# Fitting a minibinder to a glyoxalase superfamily protein

How does a helix cover a greasy surface without stranding the polar groups within it? Our target, an actinomycete protein of the glyoxalase/bleomycin resistance protein/dioxygenase superfamily, presents leucines and aromatic rings bordered by loops, whose backbone must trade water for whatever our 82-residue minibinder offers.

Target: MSEASFAASLLHPGFYKLGYVTNDREQAIDVLTEQLGVEEFVPFEPSFTVTTADGRTGPASLRCAFSAGRELFLEVLQPVDGLVDVFTEFLTGGEDFQLVFHHVAVIVDDLAAVKRSAAALGMTPAIEAHLPTGMSFTYLKLPGLGHYVEHDQYDGDSRAFLDGVRDREIAPG

Starting binder: HTKKEFLASLREVRDIVAGFIAITKARSEKKAGADLSEAELMKNPLYRTLKNQHAILKGLIAEVKAAMKALGIEDDNPGDDN

The predicted pose of the binder on its target:
């Protein structure tokens, strides 16, 4: 019963991004560059409004970075402020460096359909957002494992940003 | 078919992470100038993160396989998880 519900919530093949949460974005970038040979990350600091599963709406701000020039993105994500419990729940307090697996991500053409399918199975996204750039997302927690699948719809200018990072067309600054 | 494709994607990600573990181990041993035990490698935060991630992905693969079996959906690559 729960296994069939679990499998149905994961109907989107083709992961494009592995997501990690960290308490120190710069150290995470350094570690991945030095120890895995990732050549370059493109940093960015998104701020947006999220809606939580319990219906709260409020701001979230993050310090993020995507690996450049790869078909599979590595994302590091440092939660900064606001409704960021979905991310900070994977971190402990303290000064020791942390880098923790958080989610896998897939691109979808119709996020509303994903949300309808999830709702039919009794699932509500832990958070969801629609950004002014045209990017929309949900985070759905995988039953039984405690990790997330992020479903991402890239409309408008948001797709150009993603493609520019992949193609090394976004200047680091 | 979608469940099969999702399983294939999870296996790909698992194998990528296994590759990351191997790279991290090799670079750690090169820096140390010696082979390192698992206990020594687990002191490295990235190595530890990747090992945990690999275990999580293996668990998720097992859950998807169980769900597919319960639904009568064939696993086209049954030996891939050895």
């Amino acid at each position: 019963m729960s296994e069939a519900s679990f499998a149905a919530s994961l109907l989107h093949p083709g992961f494009y991004k592995l997501g990690y949460v960290t308490n120190d974005r710069e150290q995470a970038i350094d570690v991945l560059t030095e120890q895995l040979g990732v050549e370059e990350f493109v940093p960015f600091e998104p701020s947006f409004t999220v809606t939580t599963a319990d219906g709260r709406t409020g701001p979230a701000s993050l310090r993020c970075a995507f690996s450049a020039g790869r078909e599979l993105f590595l994302e590091v994500l440092q939660p900064v402020d606001g409704l960021v419990d979905v991310f900070t729940e994977f971190l402990t307090g303290g000064e020791d460096f942390q880098l923790v697996f958080h989610h896998v991500a897939v691109i979808v053409d119709d996020l509303a359909a994903v949300k309808r399918s999830a709702a039919a199975l009794g699932m509500t996204p832990a958070i969801e957002a629609h950004l002014p750039t045209g990017m929309s997302f949900t985070y759905l927690k995988l039953p039984g494992l405690g990790h997330y699948v992020e479903h991402d719809q890239y409309d408008g200018d948001s797709r150009a940003f993603l493609d520019g990072v992949r193609d090394r067309e976004i200047a680091p600054g | 078919h979608t469940k099969k494709e999702f399983l294939a994607s999870l296996r790909e990600v698992r194998d990528i992470v296994a590759g990351f573990i191997a790279i991290t181990k090799a670079r750690s041993e090169k820096k140390a100038g010696a082979d390192l035990s698992e206990a020594e490698l687990m002191k490295n935060p990235l190595y530890r993160t990747l090992k945990n991630q690999h275990a999580i992905l293996k668990g998720l693969i097992a859950e998807v396989k169980a769900a597919m079996k319960a639904l009568g959906i064939e696993d086209d690559n049954p030996g891939d998880d050895n």

All structures and binding effects here are computed, not measured. Each design alters the parent, the best binder so far.

## Design 1

Do proline 45 to isoleucine, isoleucine 56 to arginine and leucine 60 to isoleucine together affect binding?

Result: Yes, predicted binding weakens greatly.

The original residues touch target Phe97, Phe101, His147, Leu142 and Leu145, while the variant has no reliable pose. A charge beside Phe101 may be costly, but no substitution is isolated.

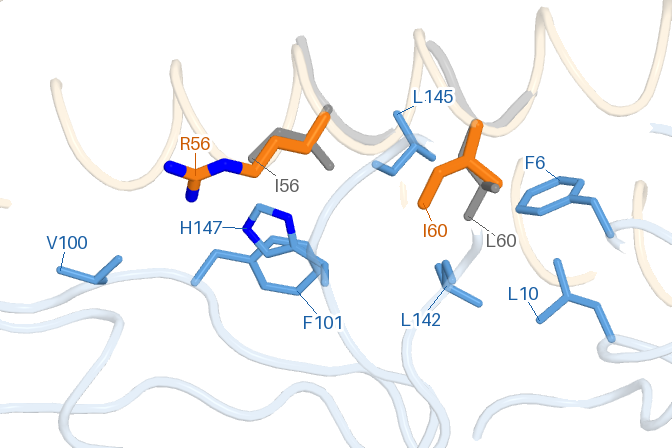
Isoleucine 56 to arginine and leucine 60 to isoleucine, overlaid on the parent's pose, with old side chains gray, new ones orange and target residues, including Phe101 and Leu145, blue. The close-ups each come from a single predicted structure, whose polar contacts are dashed; the text goes by what most predictions agree on, which may be fewer bonds.

## Design 2

Is binding worse with lysine 3 to tryptophan, threonine 49 to valine and glutamine 53 to isoleucine?

Result: Yes, it is predicted to be far worse.

In the parent, Thr49 hydrogen-bonds to target Leu99's backbone and Gln53 to target Tyr20. Hydrocarbon replacements may leave those partners unsatisfied, though the variant cannot be placed confidently.

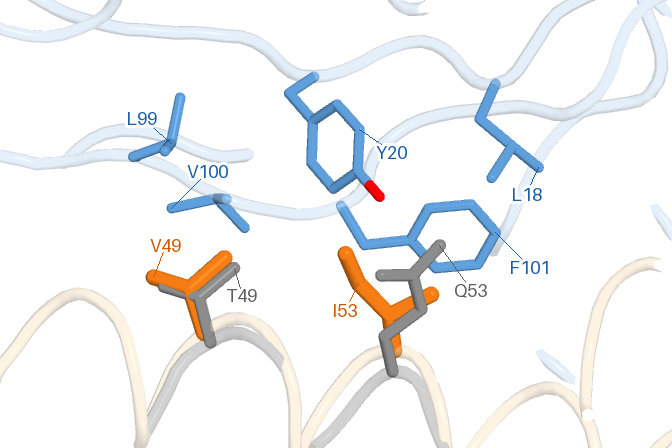
Threonine 49 to valine and glutamine 53 to isoleucine, overlaid on the parent near target Tyr20 and Leu99.

## Design 3

How does phenylalanine 20 to isoleucine alter the interaction?

Result: The modelled interaction is sharply diminished.

The parent's ring rests against target Leu36 and Leu74. A shorter, branched side chain may fit poorly there, but no dependable structure confirms this.

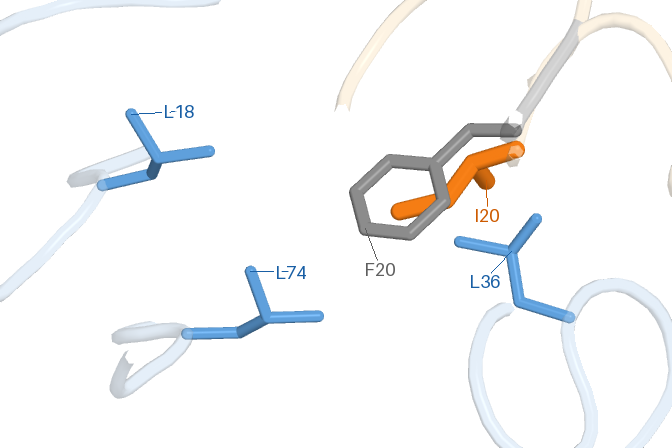
Phenylalanine 20 to isoleucine, overlaid on the parent near target Leu36 and Leu74.

## Design 4

Is alanine 66 to leucine enhancing, neutral or detrimental for affinity?

Result: Neutral, by prediction, so the parent stays.

Neither residue touches the target steadily, so the extra hydrocarbon presumably has nothing to cover.

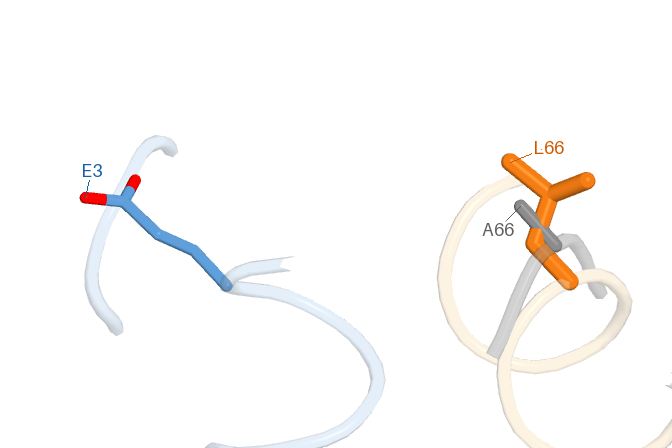
Alanine 66 to leucine, with target Glu3.

## Design 5

Does serine 9 to valine do anything to binding?

Result: Yes, computed binding falls steeply.

Both residues touch target Phe15, but valine loses serine's hydrogen bond to the backbone of target Gly14. The hydroxyl probably anchors this loop. Binder Leu60 also loses contact with target Leu142.

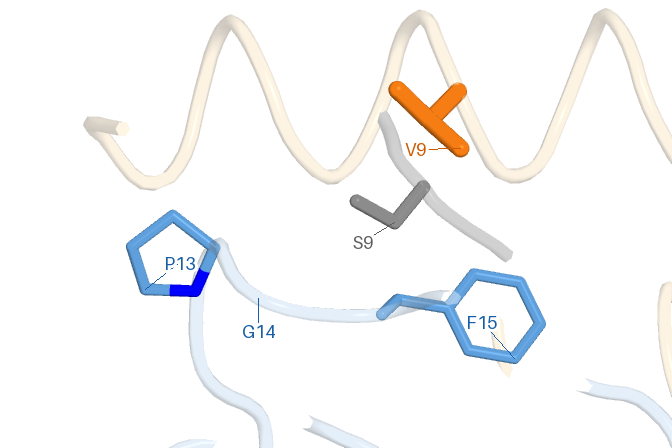
Serine 9 to valine, beside target Pro13, Gly14 and Phe15.

## Design 6

Is the variant with lysine 3 to leucine, threonine 24 to valine and leucine 60 to arginine worse than the parent?

Result: No, it is predicted to bind better, and becomes the parent.

Binder Val24 settles against target Leu36, which threonine only grazes. Position 3 shifts from target Ala7 and Leu11 to Ala8, and position 60 keeps target Leu145 but loses Leu142. Better hydrophobic coverage of Leu36 is plausible, but the credit cannot be divided.

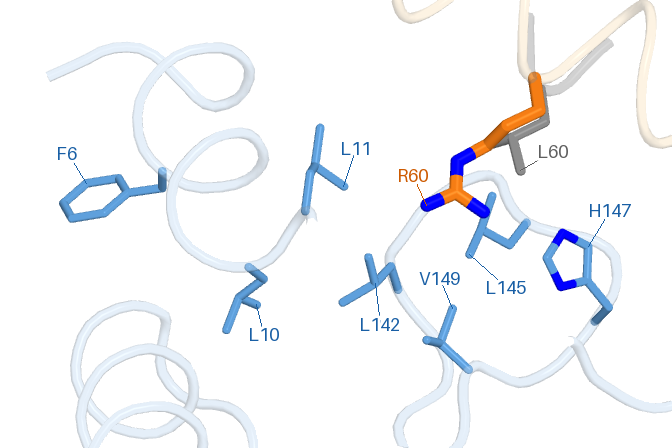
Leucine 60 to arginine, near target Leu142, Leu145 and His147.

## Design 7

How do valine 13 to leucine, phenylalanine 20 to aspartate and glutamate 63 to aspartate alter the interaction?

Result: The predicted interaction is about the same, and the parent stays.

Binder Asp20 loses target Leu74, keeps Leu36 and forms a salt bridge with Arg70. Position 13 retains target Phe15 and Leu18, while position 63 gains target Phe6. The new contacts may offset the missing ring.

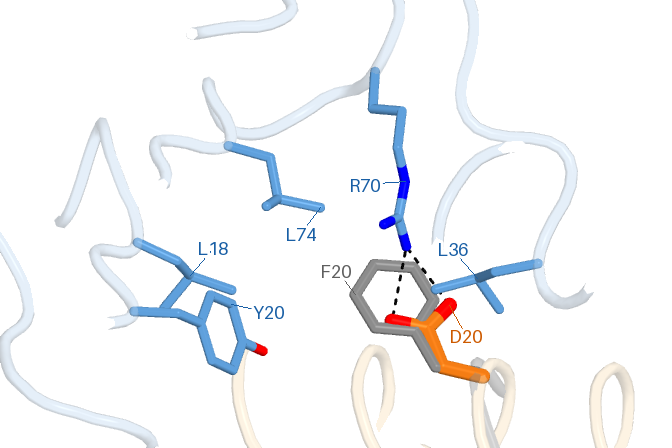
Phenylalanine 20 to aspartate, near target Leu36, Arg70 and Leu74.

## Design 8

Are phenylalanine 6 to valine, threonine 49 to isoleucine and isoleucine 56 to phenylalanine together enhancing, neutral or detrimental?

Result: Detrimental to predicted affinity.

Binder Val6 loses target Phe15, and binder Ile49 loses the hydrogen bond to target Leu99. Position 56 adds target Val104 and His147, apparently too little to compensate.

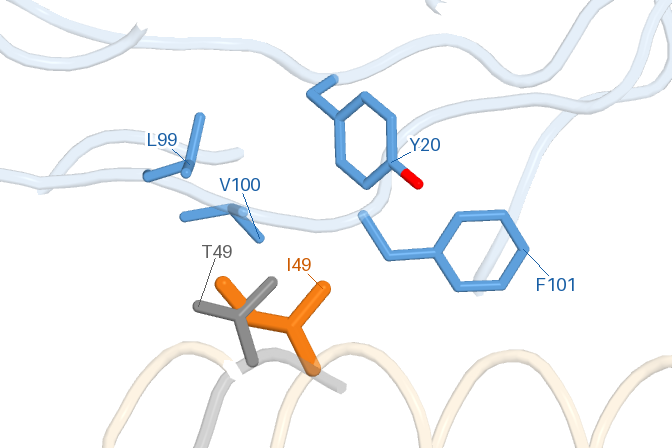
Threonine 49 to isoleucine, near target Tyr20, Leu99 and Phe101.

## Design 9

Do phenylalanine 20 to tyrosine, glutamine 53 to tryptophan and arginine 60 to threonine change binding at all?

Result: Yes, expected binding is much weaker.

No trustworthy pose emerges. Tryptophan may crowd the spot where binder Gln53 bonds to target Tyr20, though the other substitutions could contribute.

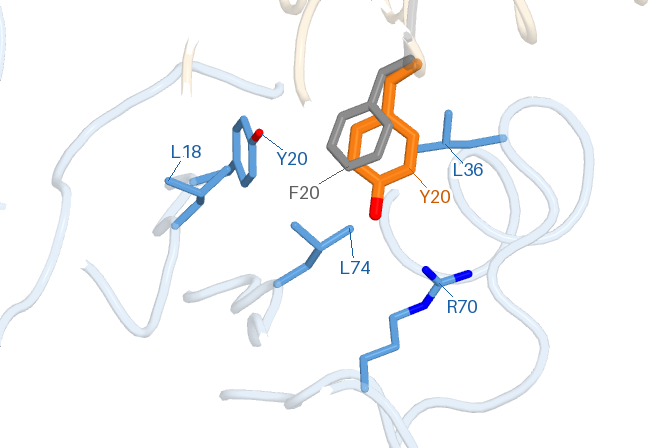
Phenylalanine 20 to tyrosine, overlaid on the parent near target Leu36 and Leu74.

## Design 10

Does glutamate 63 to threonine make a worse binder?

Result: No, predicted binding is comparable, and the parent stays.

Glutamate skims target Pro143 and Gly144, and threonine skims only Gly144, so little seems at stake.

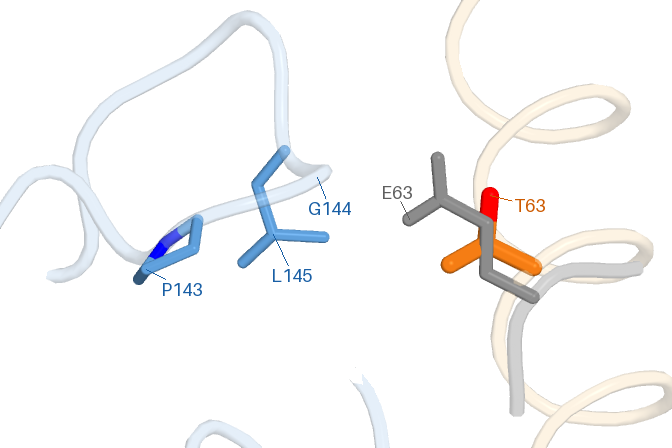
Glutamate 63 to threonine, beside target Pro143 and Gly144.

## Design 11

What do valine 17 to tryptophan, glutamate 63 to valine and alanine 67 to tryptophan do to the interaction?

Result: The computed interaction is greatly diminished.

In the parent, Val17 brushes target Leu18 and Ala67 meets target Ala4. Two large rings may not fit, but the variant's placement is too uncertain to tell.

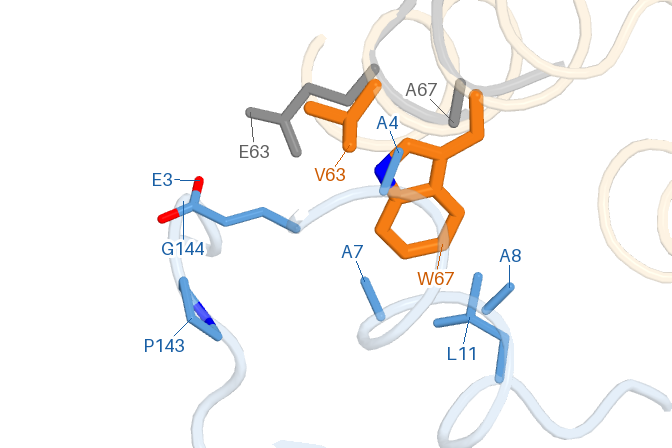
Alanine 67 to tryptophan and glutamate 63 to valine, overlaid on the parent near target Ala4 and Gly144.

## Design 12

How would you classify arginine 60 to aspartate: enhancing, neutral or detrimental?

Result: Enhancing for predicted affinity, and this design becomes the parent.

Arginine simply leans on target Leu145. Aspartate keeps that contact and adds hydrogen bonds to target His147 and the Gly146 backbone. This substitution comes alone, so it earns the credit, probably because a short hydrogen-bond acceptor matches the loop's donors.

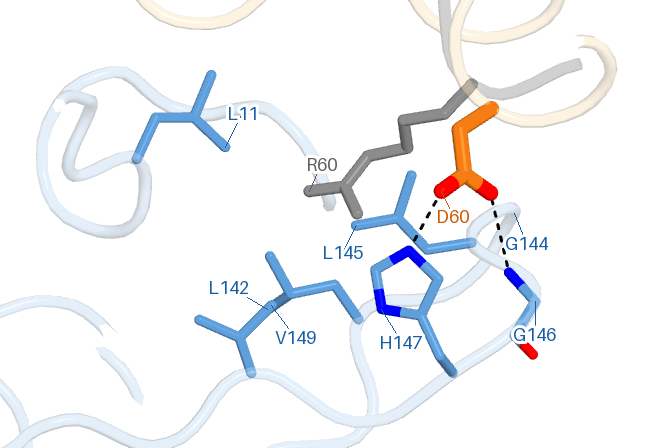
Arginine 60 to aspartate, beside target Leu145, Gly146 and His147.

## Design 13

Does returning leucine 3 to lysine affect binding?

Result: Not really; the prediction is neutral, and leucine stays.

Both touch target Phe6 and Leu11, with lysine adding a hydrogen bond to that phenylalanine's backbone. Its long hydrocarbon stem may stand in for leucine.

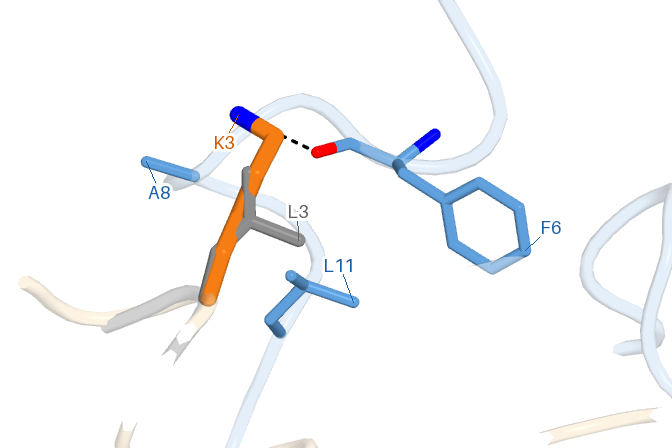
Leucine 3 to lysine, near target Phe6 and Leu11.

## Design 14

Is the isoleucine 23 to threonine variant worse at binding?

Result: No, modelled binding is comparable, and isoleucine stays.

Both reach target Leu36, so threonine's methyl group may supply enough packing.

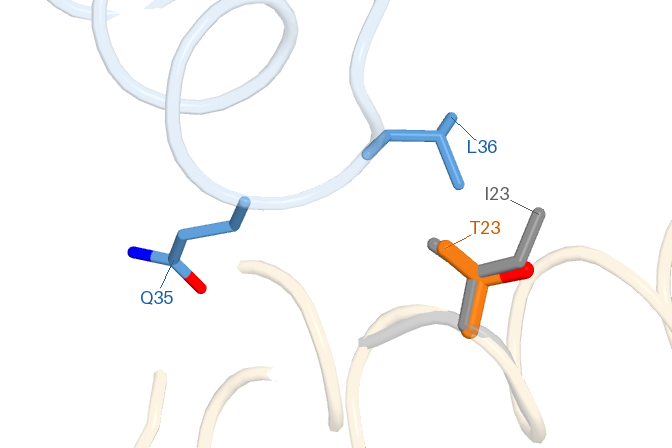
Isoleucine 23 to threonine, beside target Gln35 and Leu36.

## Design 15

How do phenylalanine 20 to tyrosine, isoleucine 23 to threonine and glutamate 63 to threonine alter the interaction?

Result: They leave its predicted strength essentially unaltered, and none is kept.

Binder Tyr20 retains target Leu36 and Leu74 and adds Arg70. The threonines at 23 and 63 hydrogen-bond to target Arg70 and the Gly144 backbone, respectively. These bonds may merely repay the cost of displacing water.

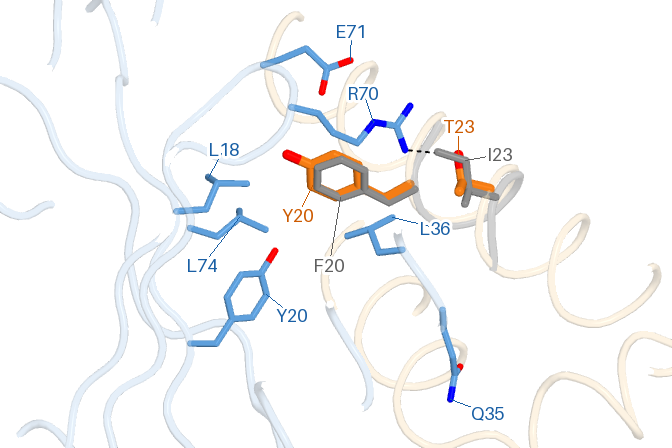
Phenylalanine 20 to tyrosine and isoleucine 23 to threonine, near target Leu36 and Arg70.

## Design 16

Are phenylalanine 6 to aspartate, phenylalanine 20 to tryptophan and glutamine 53 to asparagine together enhancing, neutral or detrimental?

Result: Detrimental to computed affinity.

Binder Phe6 touches target Leu11, His12, Phe15 and Leu145, whereas aspartate keeps only Leu11. Position 20 adds target Leu18, and position 53 still bonds to target Tyr20. The lost ring is the likeliest cause, though it is not tested alone.

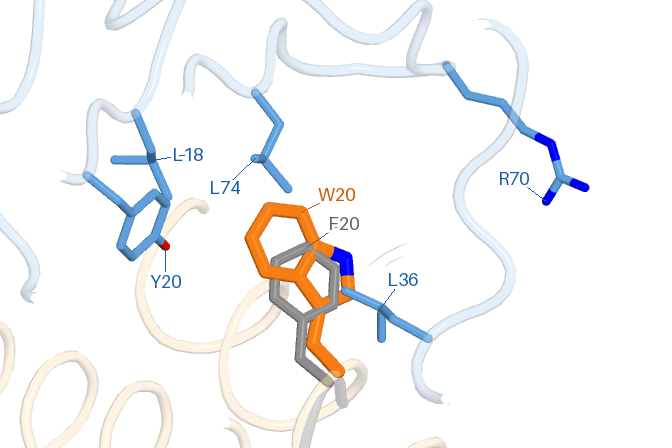
Phenylalanine 20 to tryptophan, near target Leu18, Leu36 and Leu74.

## Design 17

Does glutamate 63 to glycine do anything to binding?

Result: Not really; predicted binding holds, and the parent stays.

Glycine gives up the contact with target Gly144, suggesting that it contributes little.

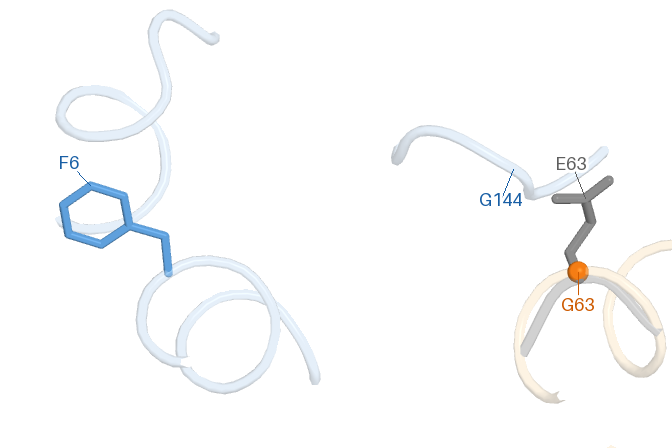
Glutamate 63 to glycine, with target Phe6 and Gly144.

## What the target wants

Design 12 is the overall best, predicted to bind far better than the start. Relative to that start, it carries lysine 3 to leucine, threonine 24 to valine and leucine 60 to aspartate.

Final binder: HTLKEFLASLREVRDIVAGFIAIVKARSEKKAGADLSEAELMKNPLYRTLKNQHAILKGDIAEVKAAMKALGIEDDNPGDDN

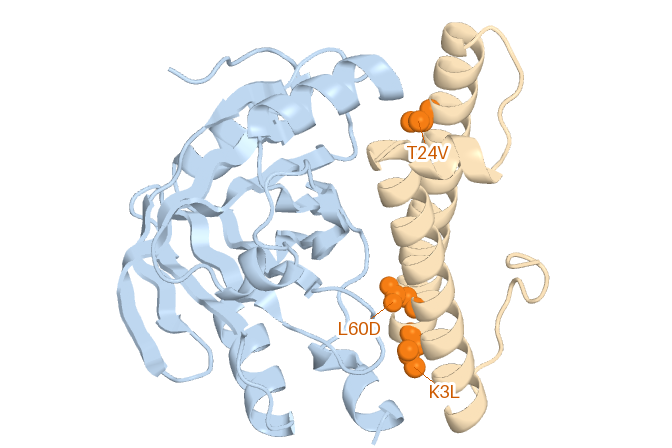
The final complex, with the target pale blue, the binder pale orange and side chains differing from the start as orange spheres.

The predictions favor a hydrophobic face on the binder's first helix, with Phe6 against target Phe15, Phe20 against target Leu36 and Leu74, and Val24 alongside. At position 20, tyrosine or a salt-bridging aspartate is tolerated in certain combinations, but isoleucine alone is strongly disfavored.

They also favor short polar side chains facing the target's loops. Single substitutions support binder Ser9 at target Gly14, and binder Asp60 at target Gly146 and His147. Combined substitutions suggest, less firmly, keeping the hydrogen bonds from binder Thr49 and Gln53 to target Leu99 and Tyr20.

Binder positions 3, 23, 63 and 66 tolerate the single changes tried. The predictions argue against replacing polar anchors with hydrocarbon and, more tentatively, against removing the ring at 6, placing arginine at 56 or putting tryptophan at 17, 53 or 67.